Substitutions in a minibinder against a Fulvivirga Hsp20 protein

The target is an Hsp20/alpha crystallin family protein from Fulvivirga.

Target sequence: MEDNMKYDHDINWVRRVLQSADIMNTFNGGSVSPQVQIKKTNHYKQINSRVPGVSPEELRVEVINGHLIIYHNVVFDASQDDFVVPHVVVSHTLEPHIDRMGINANYENGVLKVILPYDDLQTDFHRNIDIDISM

Starting minibinder: SILAAIRKFLRILRRAARILRRIIRDLAEQGGSEEARALARYVEYLLRRVERAARNERRRYRSLIQ

This is the structural model for those sequences.
């Protein structure tokens, strides 16, 4: 099979890229899938996420393009090449009555809690949401 | 941002496909020895997987990357 060594480096690089893509499919469909619970009250919606194997410092929360996004970046091959693949845990479409300026996040006992308070209509918005980590 | 991370990964997949297509062209120009044909079939298999991965990523994030 290997009668030409000049392609080995490129083929191996592609195989590592494919390996990372295969791992991400396992996260999305396997037994290690994140657990997500949505709670609604009269005054706010709360999204609870448990993401096994991911520390709170690795988690990111963004509001962008009308969505609340909870994700973390998975790093493959930490040598000189940067194979960073985002793993989106939650993509939640924000209703117009969510007060986007009031969105806040905290992490406690392995659960990321994102509070979506209700308010008047907002149309265009983008912010990063800080995670408040409790020991 | 999440958009930047998604776009970077899509660029990596496109680069992988370009590399594999170049290898396939190079092997076709080598005159078709059995060794070259066997390697070409393997590289074509890898290319199909890369293209599928790219389609899956674009579909998954369609509402974000528009």
């Amino acid at each position: 099979m290997e009668d030409n060594m000049k392609y080995d480096h490129d083929i191996n690089w592609v195989r590592r890229v494919l390996q990372s893509a295969d791992i991400m499919n396992t996260f999305n469909g396997g037994s290690v899938s994140p657990q997500v619970q949505i709670k609604k009250t009269n005054h706010y919606k709360q999204i609870n996420s448990r993401v096994p194997g991911v520390s709170p410092e690795e988690l990111r929360v963004e509001v962008i393009n009308g969505h609340l996004i909870i994700y973390h970046n998975v790093v493959f091959d930490a040598s000189q090449d940067d194979f960073v693949v985002p793993h989106v845990v939650v993509s939640h479409t924000l209703e117009p009555h969510i007060d986007r300026m009031g969105i806040n996040a905290n992490y406690e006992n392995g659960v990321l809690k994102v509070i979506l308070p209700y308010d008047d209509l907002q149309t265009d918005f983008h912010r990063n949401i800080d995670i408040d980590i409790s020991m | 941002s999440i958009l930047a991370a998604i776009r970077k990964f899509l660029r990596i997949l496109r680069r992988a496909a370009r590399i594999l297509r170049r290898i396939i062209r190079d092997l076709a120009e080598q005159g078709g020895s059995e060794e070259a044909r066997a390697l070409a079939r393997y590289v074509e298999y890898l290319l199909r997987r890369v293209e599928r991965a790219a389609r899956n990523e674009r579909r998954r994030y369609r509402s974000l990357i528009q």

All structures and binding changes here are computed by a model that judges predicted interfaces, and none is measured.

Trial 1 puts phenylalanine in place of the binder's Leu3, which rests on target Ile64, and isoleucine in place of Val43, which meets target Ile11. The pair is predicted to weaken binding. Both larger side chains keep their partners without finding new ones, and binder Leu64 loses target His67. The added bulk may fit poorly, though neither substitution can be singled out.

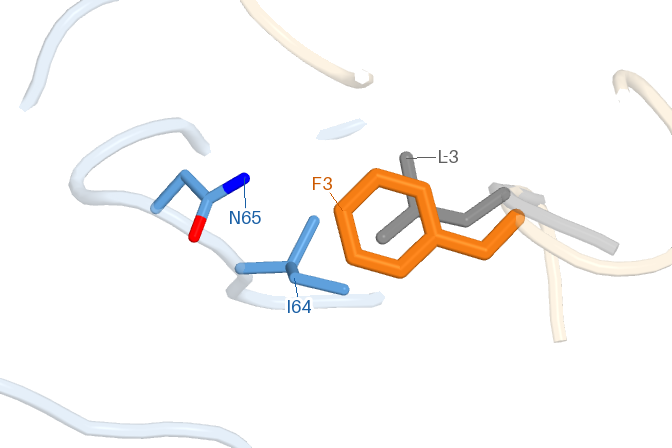
Phenylalanine in place of Leu3 near target Ile64 and Asn65, with the old side chain gray, the new one orange and target residues blue. These views use one predicted model apiece and draw its polar contacts as dashes; some don't hold up in repeat predictions, and the text doesn't count them.

Trial 2 tries tryptophan in place of Tyr61, a binder residue that lies against target Val88 and hydrogen bonds to the backbone of Pro86. The calculation shows no real preference. Tryptophan gives up that bond but keeps Val88 and reaches target Asn28, plausibly an even trade. The starting sequence remains the working design.

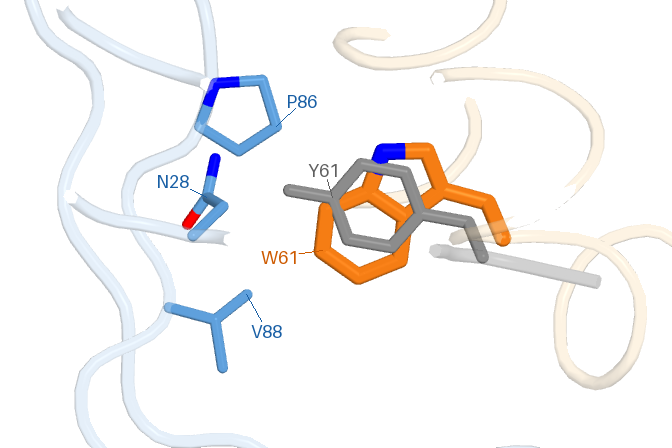
Tryptophan in place of Tyr61, with target Asn28, Pro86 and Val88.

Trial 3 has glycine in place of the binder's Leu64, whose side chain contacts target His67 and Ile69 while its backbone hydrogen bonds to Asn65. This is predicted to be damaging. Glycine only grazes Asn65, and binder Ile2, Arg60 and Tyr61 also lose contacts. Removing the leucine probably loosens the end of the second helix from the target's strands.

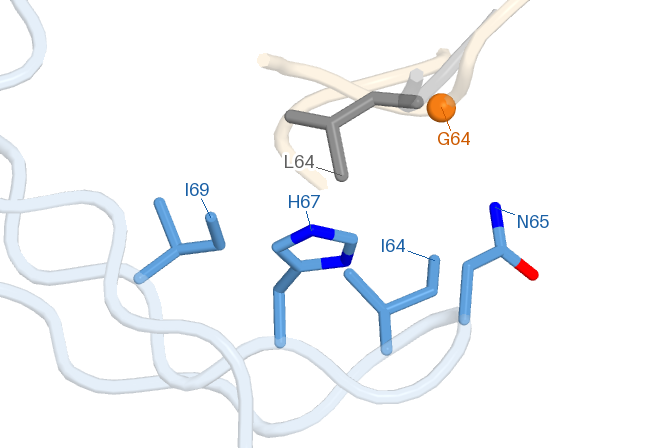
Glycine in place of binder Leu64, with target Ile64, Asn65, His67 and Ile69.

In trial 4, tyrosine goes in place of Arg22, the binder's salt bridge partner for target Asp10. The substitution is predicted to be tolerated, without a gain. Tyrosine finds no lasting contact, which suggests that the bridge contributes little.

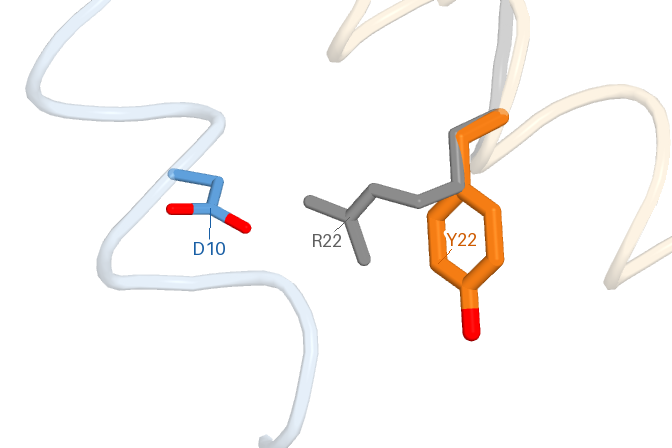
Tyrosine in place of Arg22, with target Asp10.

Trial 5 puts alanine in place of binder Leu64, the residue against target His67 and Ile69. The result is inferior by the score. Alanine merely brushes those residues and Ser91, and the same neighboring contacts disappear as with glycine. Since alanine suits a helix well, the shared problem is probably the missing hydrophobic bulk more than backbone flexibility.

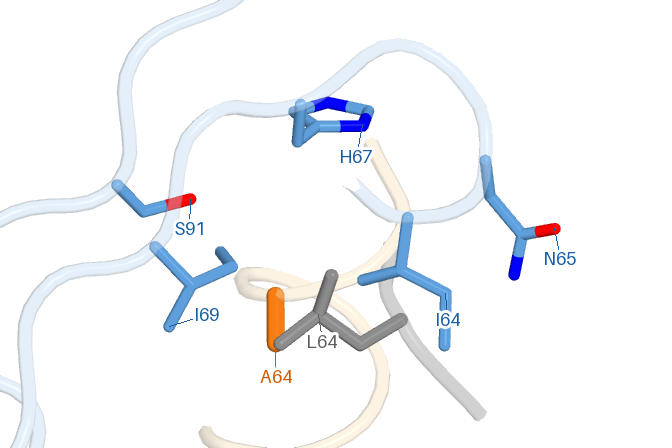
Alanine in place of binder Leu64, with target His67, Ile69 and Ser91.

Trial 6 combines methionine in place of Phe9, which touches target Ala21 and Val85, with lysine in place of Glu35, which has no regular partner. Predicted affinity hardly moves. Methionine leaves Ala21 and lies along target Phe83, Val85 and Pro86, while lysine just skims target Met1. A flexible hydrophobic chain seems able to stand in for the ring.

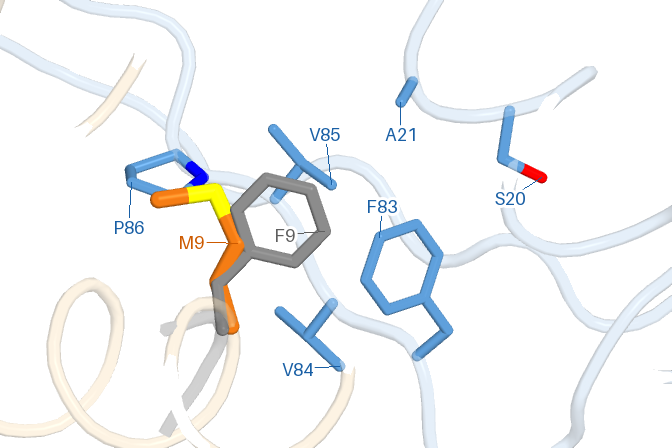
Methionine in place of Phe9, with target Ala21, Phe83, Val85 and Pro86.

Trial 7 uses methionine in place of Arg22, the partner of target Asp10, and phenylalanine in place of Tyr42, which lightly touches target Ile11 and Arg15. The score is essentially level. Methionine has no stable contact and phenylalanine only brushes Ile11, so both the salt bridge and the tyrosine hydroxyl appear dispensable.

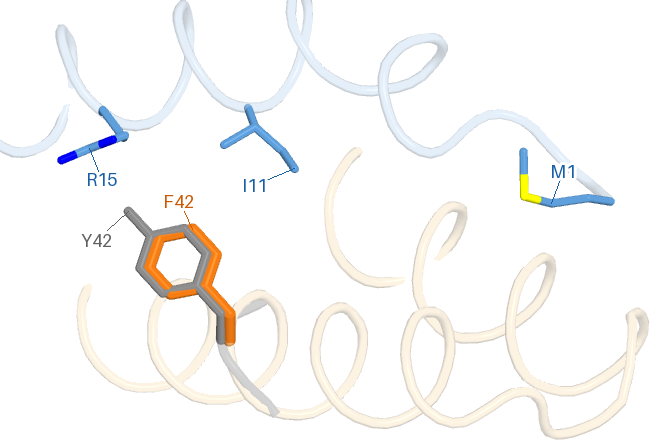
Phenylalanine in place of Tyr42, with target Ile11 and Arg15.

Trial 8 places glutamate in place of the binder's Asp26, which sits against target Tyr7. No appreciable change in affinity is expected. The longer side chain adds a hydrogen bond to Tyr7, but such a bond may do little more than replace one with water.

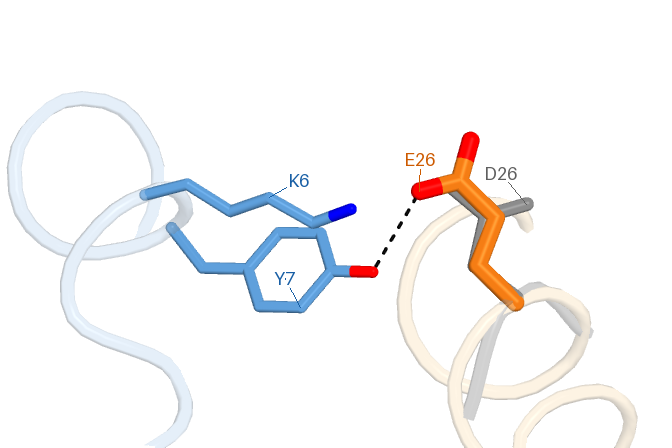
Glutamate in place of Asp26, with target Lys6 and Tyr7.

Trial 9 introduces proline in place of Ala5, a binder residue touching target Pro86. The calculation treats it as neutral. Proline contacts target Val84 instead, while binder Ile6 takes up Pro86 and Ser1 hydrogen bonds to target Glu62. Proline is often accommodated near the start of a helix, and these shifts may balance out.

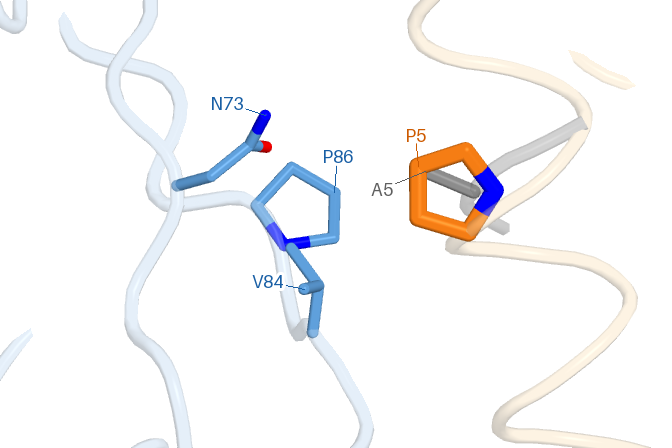
Proline in place of Ala5, with target Val84 and Pro86.

Trial 10 pairs proline in place of Ile2 with leucine in place of Gln30. Ile2 contacts target Glu62, Tyr71 and Pro86 and makes backbone hydrogen bonds to Glu62 and Tyr71, while Gln30 hydrogen bonds to target Tyr7. Together the substitutions are expected to reduce affinity. Proline reaches target Ile64 and Ile69, but the backbone bonds vanish, and Leu30 has no steady partner. Proline's lack of an amide hydrogen is a likely cause, although the pair does not isolate it. The working design is still the starting sequence.

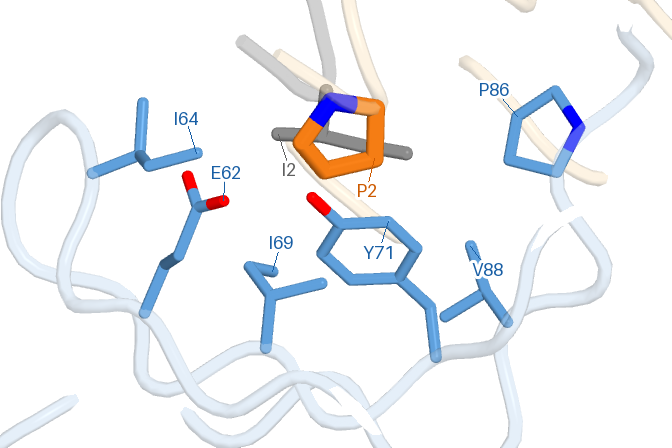
Proline in place of Ile2, with target Glu62, Ile64, Ile69, Tyr71 and Pro86.

Trial 11 brings leucine in place of Ile2, the residue bonded to target Glu62 and Tyr71, and tyrosine in place of Phe9, which meets target Ala21 and Val85. The combination is predicted to strengthen binding, and both enter the working design. Leucine keeps the backbone bonds and nestles among target Ile64, Ile69, Tyr71, Pro86 and Val88. Tyrosine lies against target Phe83 and Val85 and hydrogen bonds to Ser20. Fuller hydrophobic contact and a well-placed hydroxyl could each help, apparently outweighing contacts lost by binder Leu46, Arg60 and Tyr61.

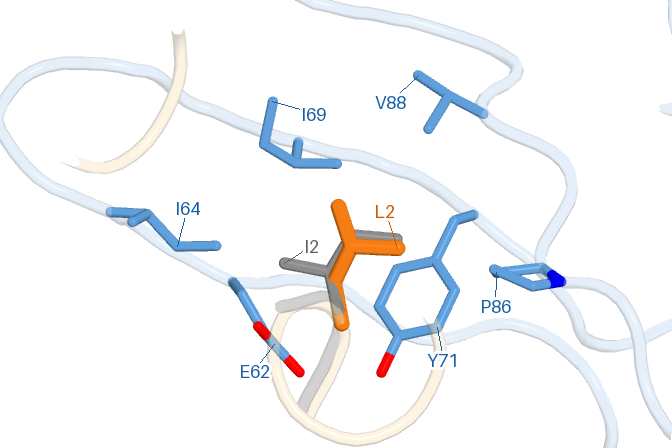
Leucine in place of Ile2, with target Glu62, Ile64, Ile69, Tyr71, Pro86 and Val88.

Trial 12 tests tyrosine in place of the binder's Ser63, which makes only glancing contact with target His67. The calculation favors it, so it is carried forward. The ring settles against His67, and the residue hydrogen bonds to target Ser91 and, through its backbone, to Asn65, a bond previously made by binder Leu64. Binder Tyr61 also regains target Val88. Tyrosine probably covers surface that serine was too short to use.

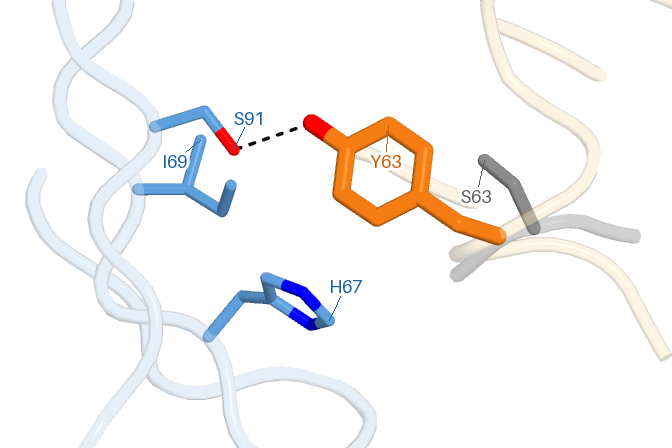
Tyrosine in place of Ser63, with target His67, Ile69 and Ser91.

Trial 13 sets glutamate in place of Asp26 and phenylalanine in place of Leu27, both binder neighbors of target Tyr7. Predicted binding stays about where it was. Both still touch Tyr7, and glutamate gains a hydrogen bond to it as binder Gln30 loses its own. This looks like an exchange of partners with no net benefit.

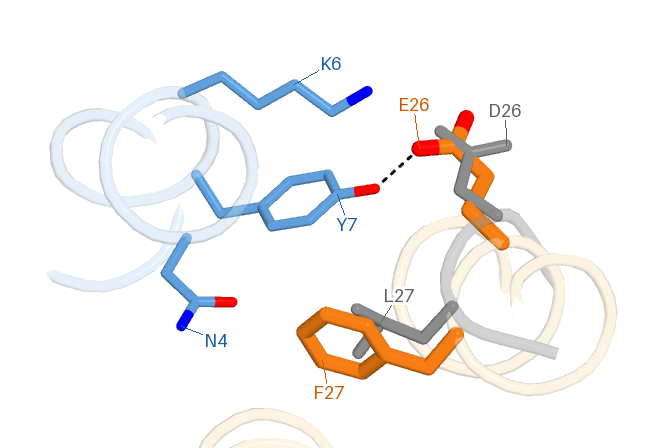
Glutamate in place of Asp26 and phenylalanine in place of Leu27, with target Asn4, Lys6 and Tyr7.

Trial 14 has glycine in place of Ala5, whose methyl group meets target Pro86. This is predicted to be advantageous, and it joins Leu2, Tyr9 and Tyr63 in the working design. Glycine only grazes target Val84 and Pro86, and nothing is gained elsewhere, so the contacts do not explain the result. Simple crowding is a doubtful explanation, since the larger proline was tolerated here in the starting sequence.

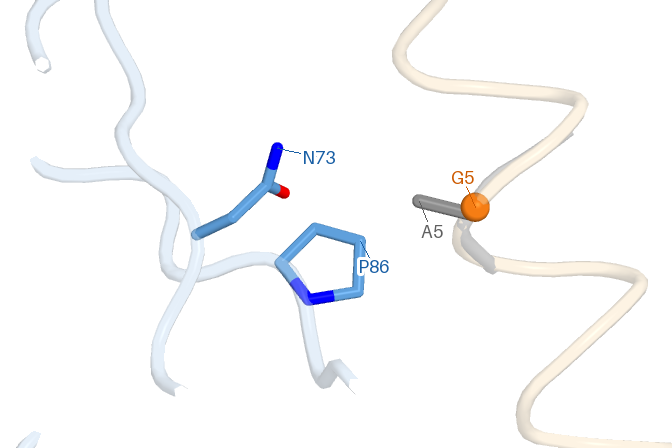
Glycine in place of Ala5, with target Asn73 and Pro86.

Trial 15 tries asparagine in place of the binder's Tyr9, which contacts target Phe83 and Val85 and hydrogen bonds to Ser20. A large loss of affinity is predicted. Asparagine touches Phe83 and Val84 and bonds to the Val84 backbone, but loses Ser20 and Val85. Binder Leu2 also parts from target Val88, and Leu46 from target Leu18. Phenylalanine, methionine and tyrosine all offer substantial nonpolar surface here, which a small polar side chain probably cannot replace.

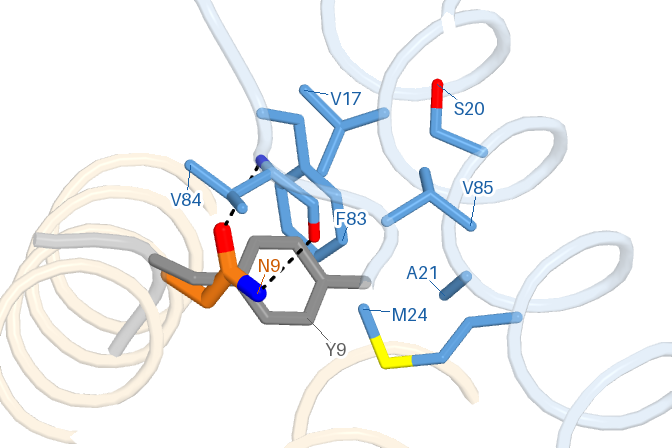
Asparagine in place of Tyr9, with target Ser20, Phe83, Val84 and Val85.

Trial 16 puts tyrosine in place of Gln30, the binder residue hydrogen bonded to target Tyr7. It is predicted to be tolerated, with no improvement. Tyrosine holds no lasting contact, so the bond seems expendable. That makes Pro2 the likelier source of the loss in trial 10.

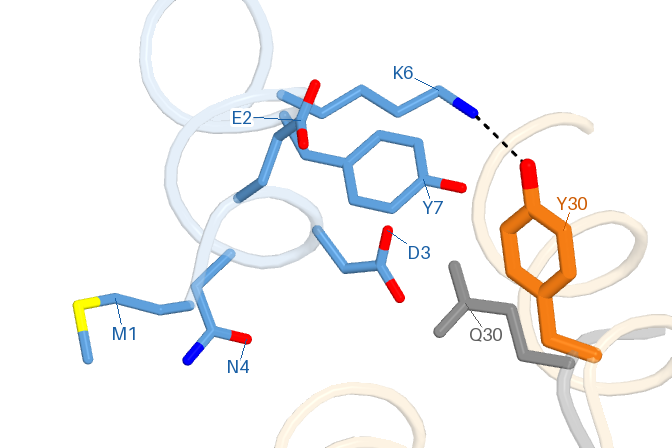
Tyrosine in place of Gln30, with target Asn4, Lys6 and Tyr7.

Trial 17 combines glutamate in place of Arg22, which pairs with target Asp10, and phenylalanine in place of Tyr42, at the fringe of target Ile11 and Arg15. By the score, the two designs are nearly equal. Glutamate makes no steady contact, and phenylalanine keeps the same faint ones. Even charge reversal passes here, presumably because the side chain can turn toward solvent.

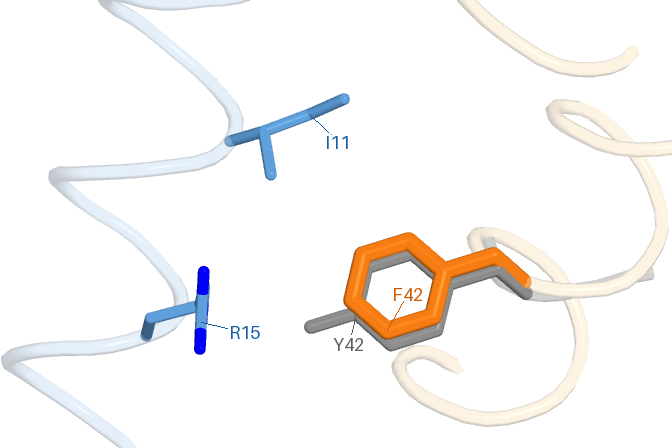
Phenylalanine in place of Tyr42, with target Ile11 and Arg15.

Trial 18 places asparagine in place of the binder's Ala36, which has no consistent target contact. Affinity is expected to be largely unaffected. Asparagine finds no partner either, as suits a position outside the interface, and the working design is unchanged.

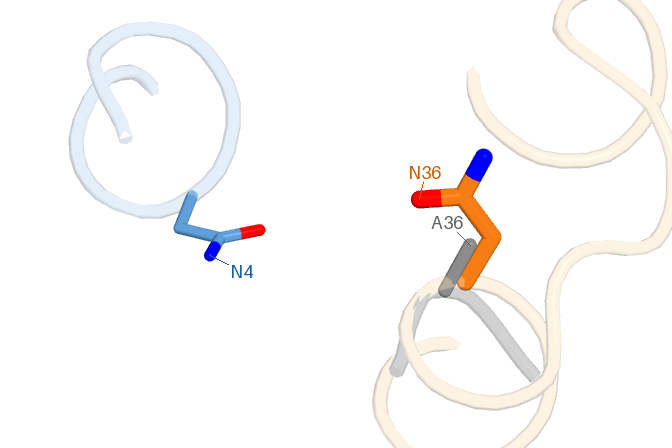
Asparagine in place of Ala36, with target Asn4.

The best design is the one from trial 14, carrying Leu2, Gly5, Tyr9 and Tyr63. It is far superior to the start by the score, and its interface is predicted with confidence.

Final minibinder: SLLAGIRKYLRILRRAARILRRIIRDLAEQGGSEEARALARYVEYLLRRVERAARNERRRYRYLIQ

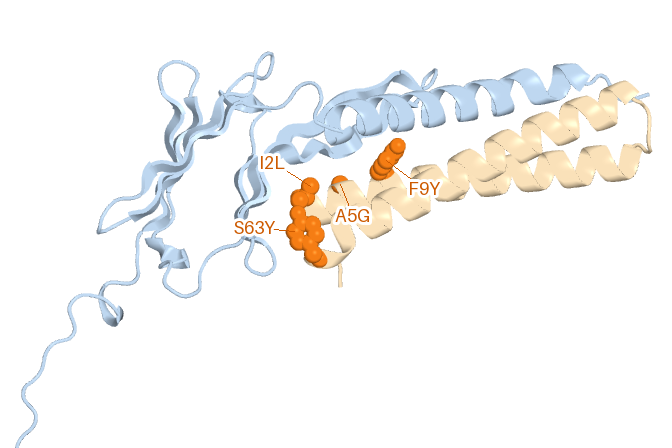
The whole final complex, with the target pale blue, the binder pale orange and side chains that differ from the start as orange spheres.

The predictions favor a binder that fills the hydrophobic surface on the target's strands. At binder position 2, they favor an aliphatic side chain such as leucine among target Ile64, Ile69, Tyr71, Pro86 and Val88, with a backbone able to bond to Glu62 and Tyr71. Position 9 calls for a large, mostly nonpolar residue against target Phe83 and Val85, with tyrosine also reaching Ser20. Leu2 and Tyr9 arrived together, so their separate shares of the gain are unknown. Tyrosine is favored at 63, beside target His67 and Ser91, as is leucine at 64, against His67 and Ile69. Glycine is preferred at 5, for unclear reasons.

Along the target's helical region, binder Ile12, Ala16, Ile19, Leu20, Ile23, Leu46 and Val50 cover target Tyr7, Trp13, Val14, Val17 and Leu18, and Arg49 pairs with target Asp22, though none of these binder residues was varied. The polar contacts at binder positions 22, 26 and 30 appear to matter little. The predictions argue against a small polar residue at 9 above all, and also against shrinking Leu64, enlarging Leu3 and Val43 together and, probably, proline at 2.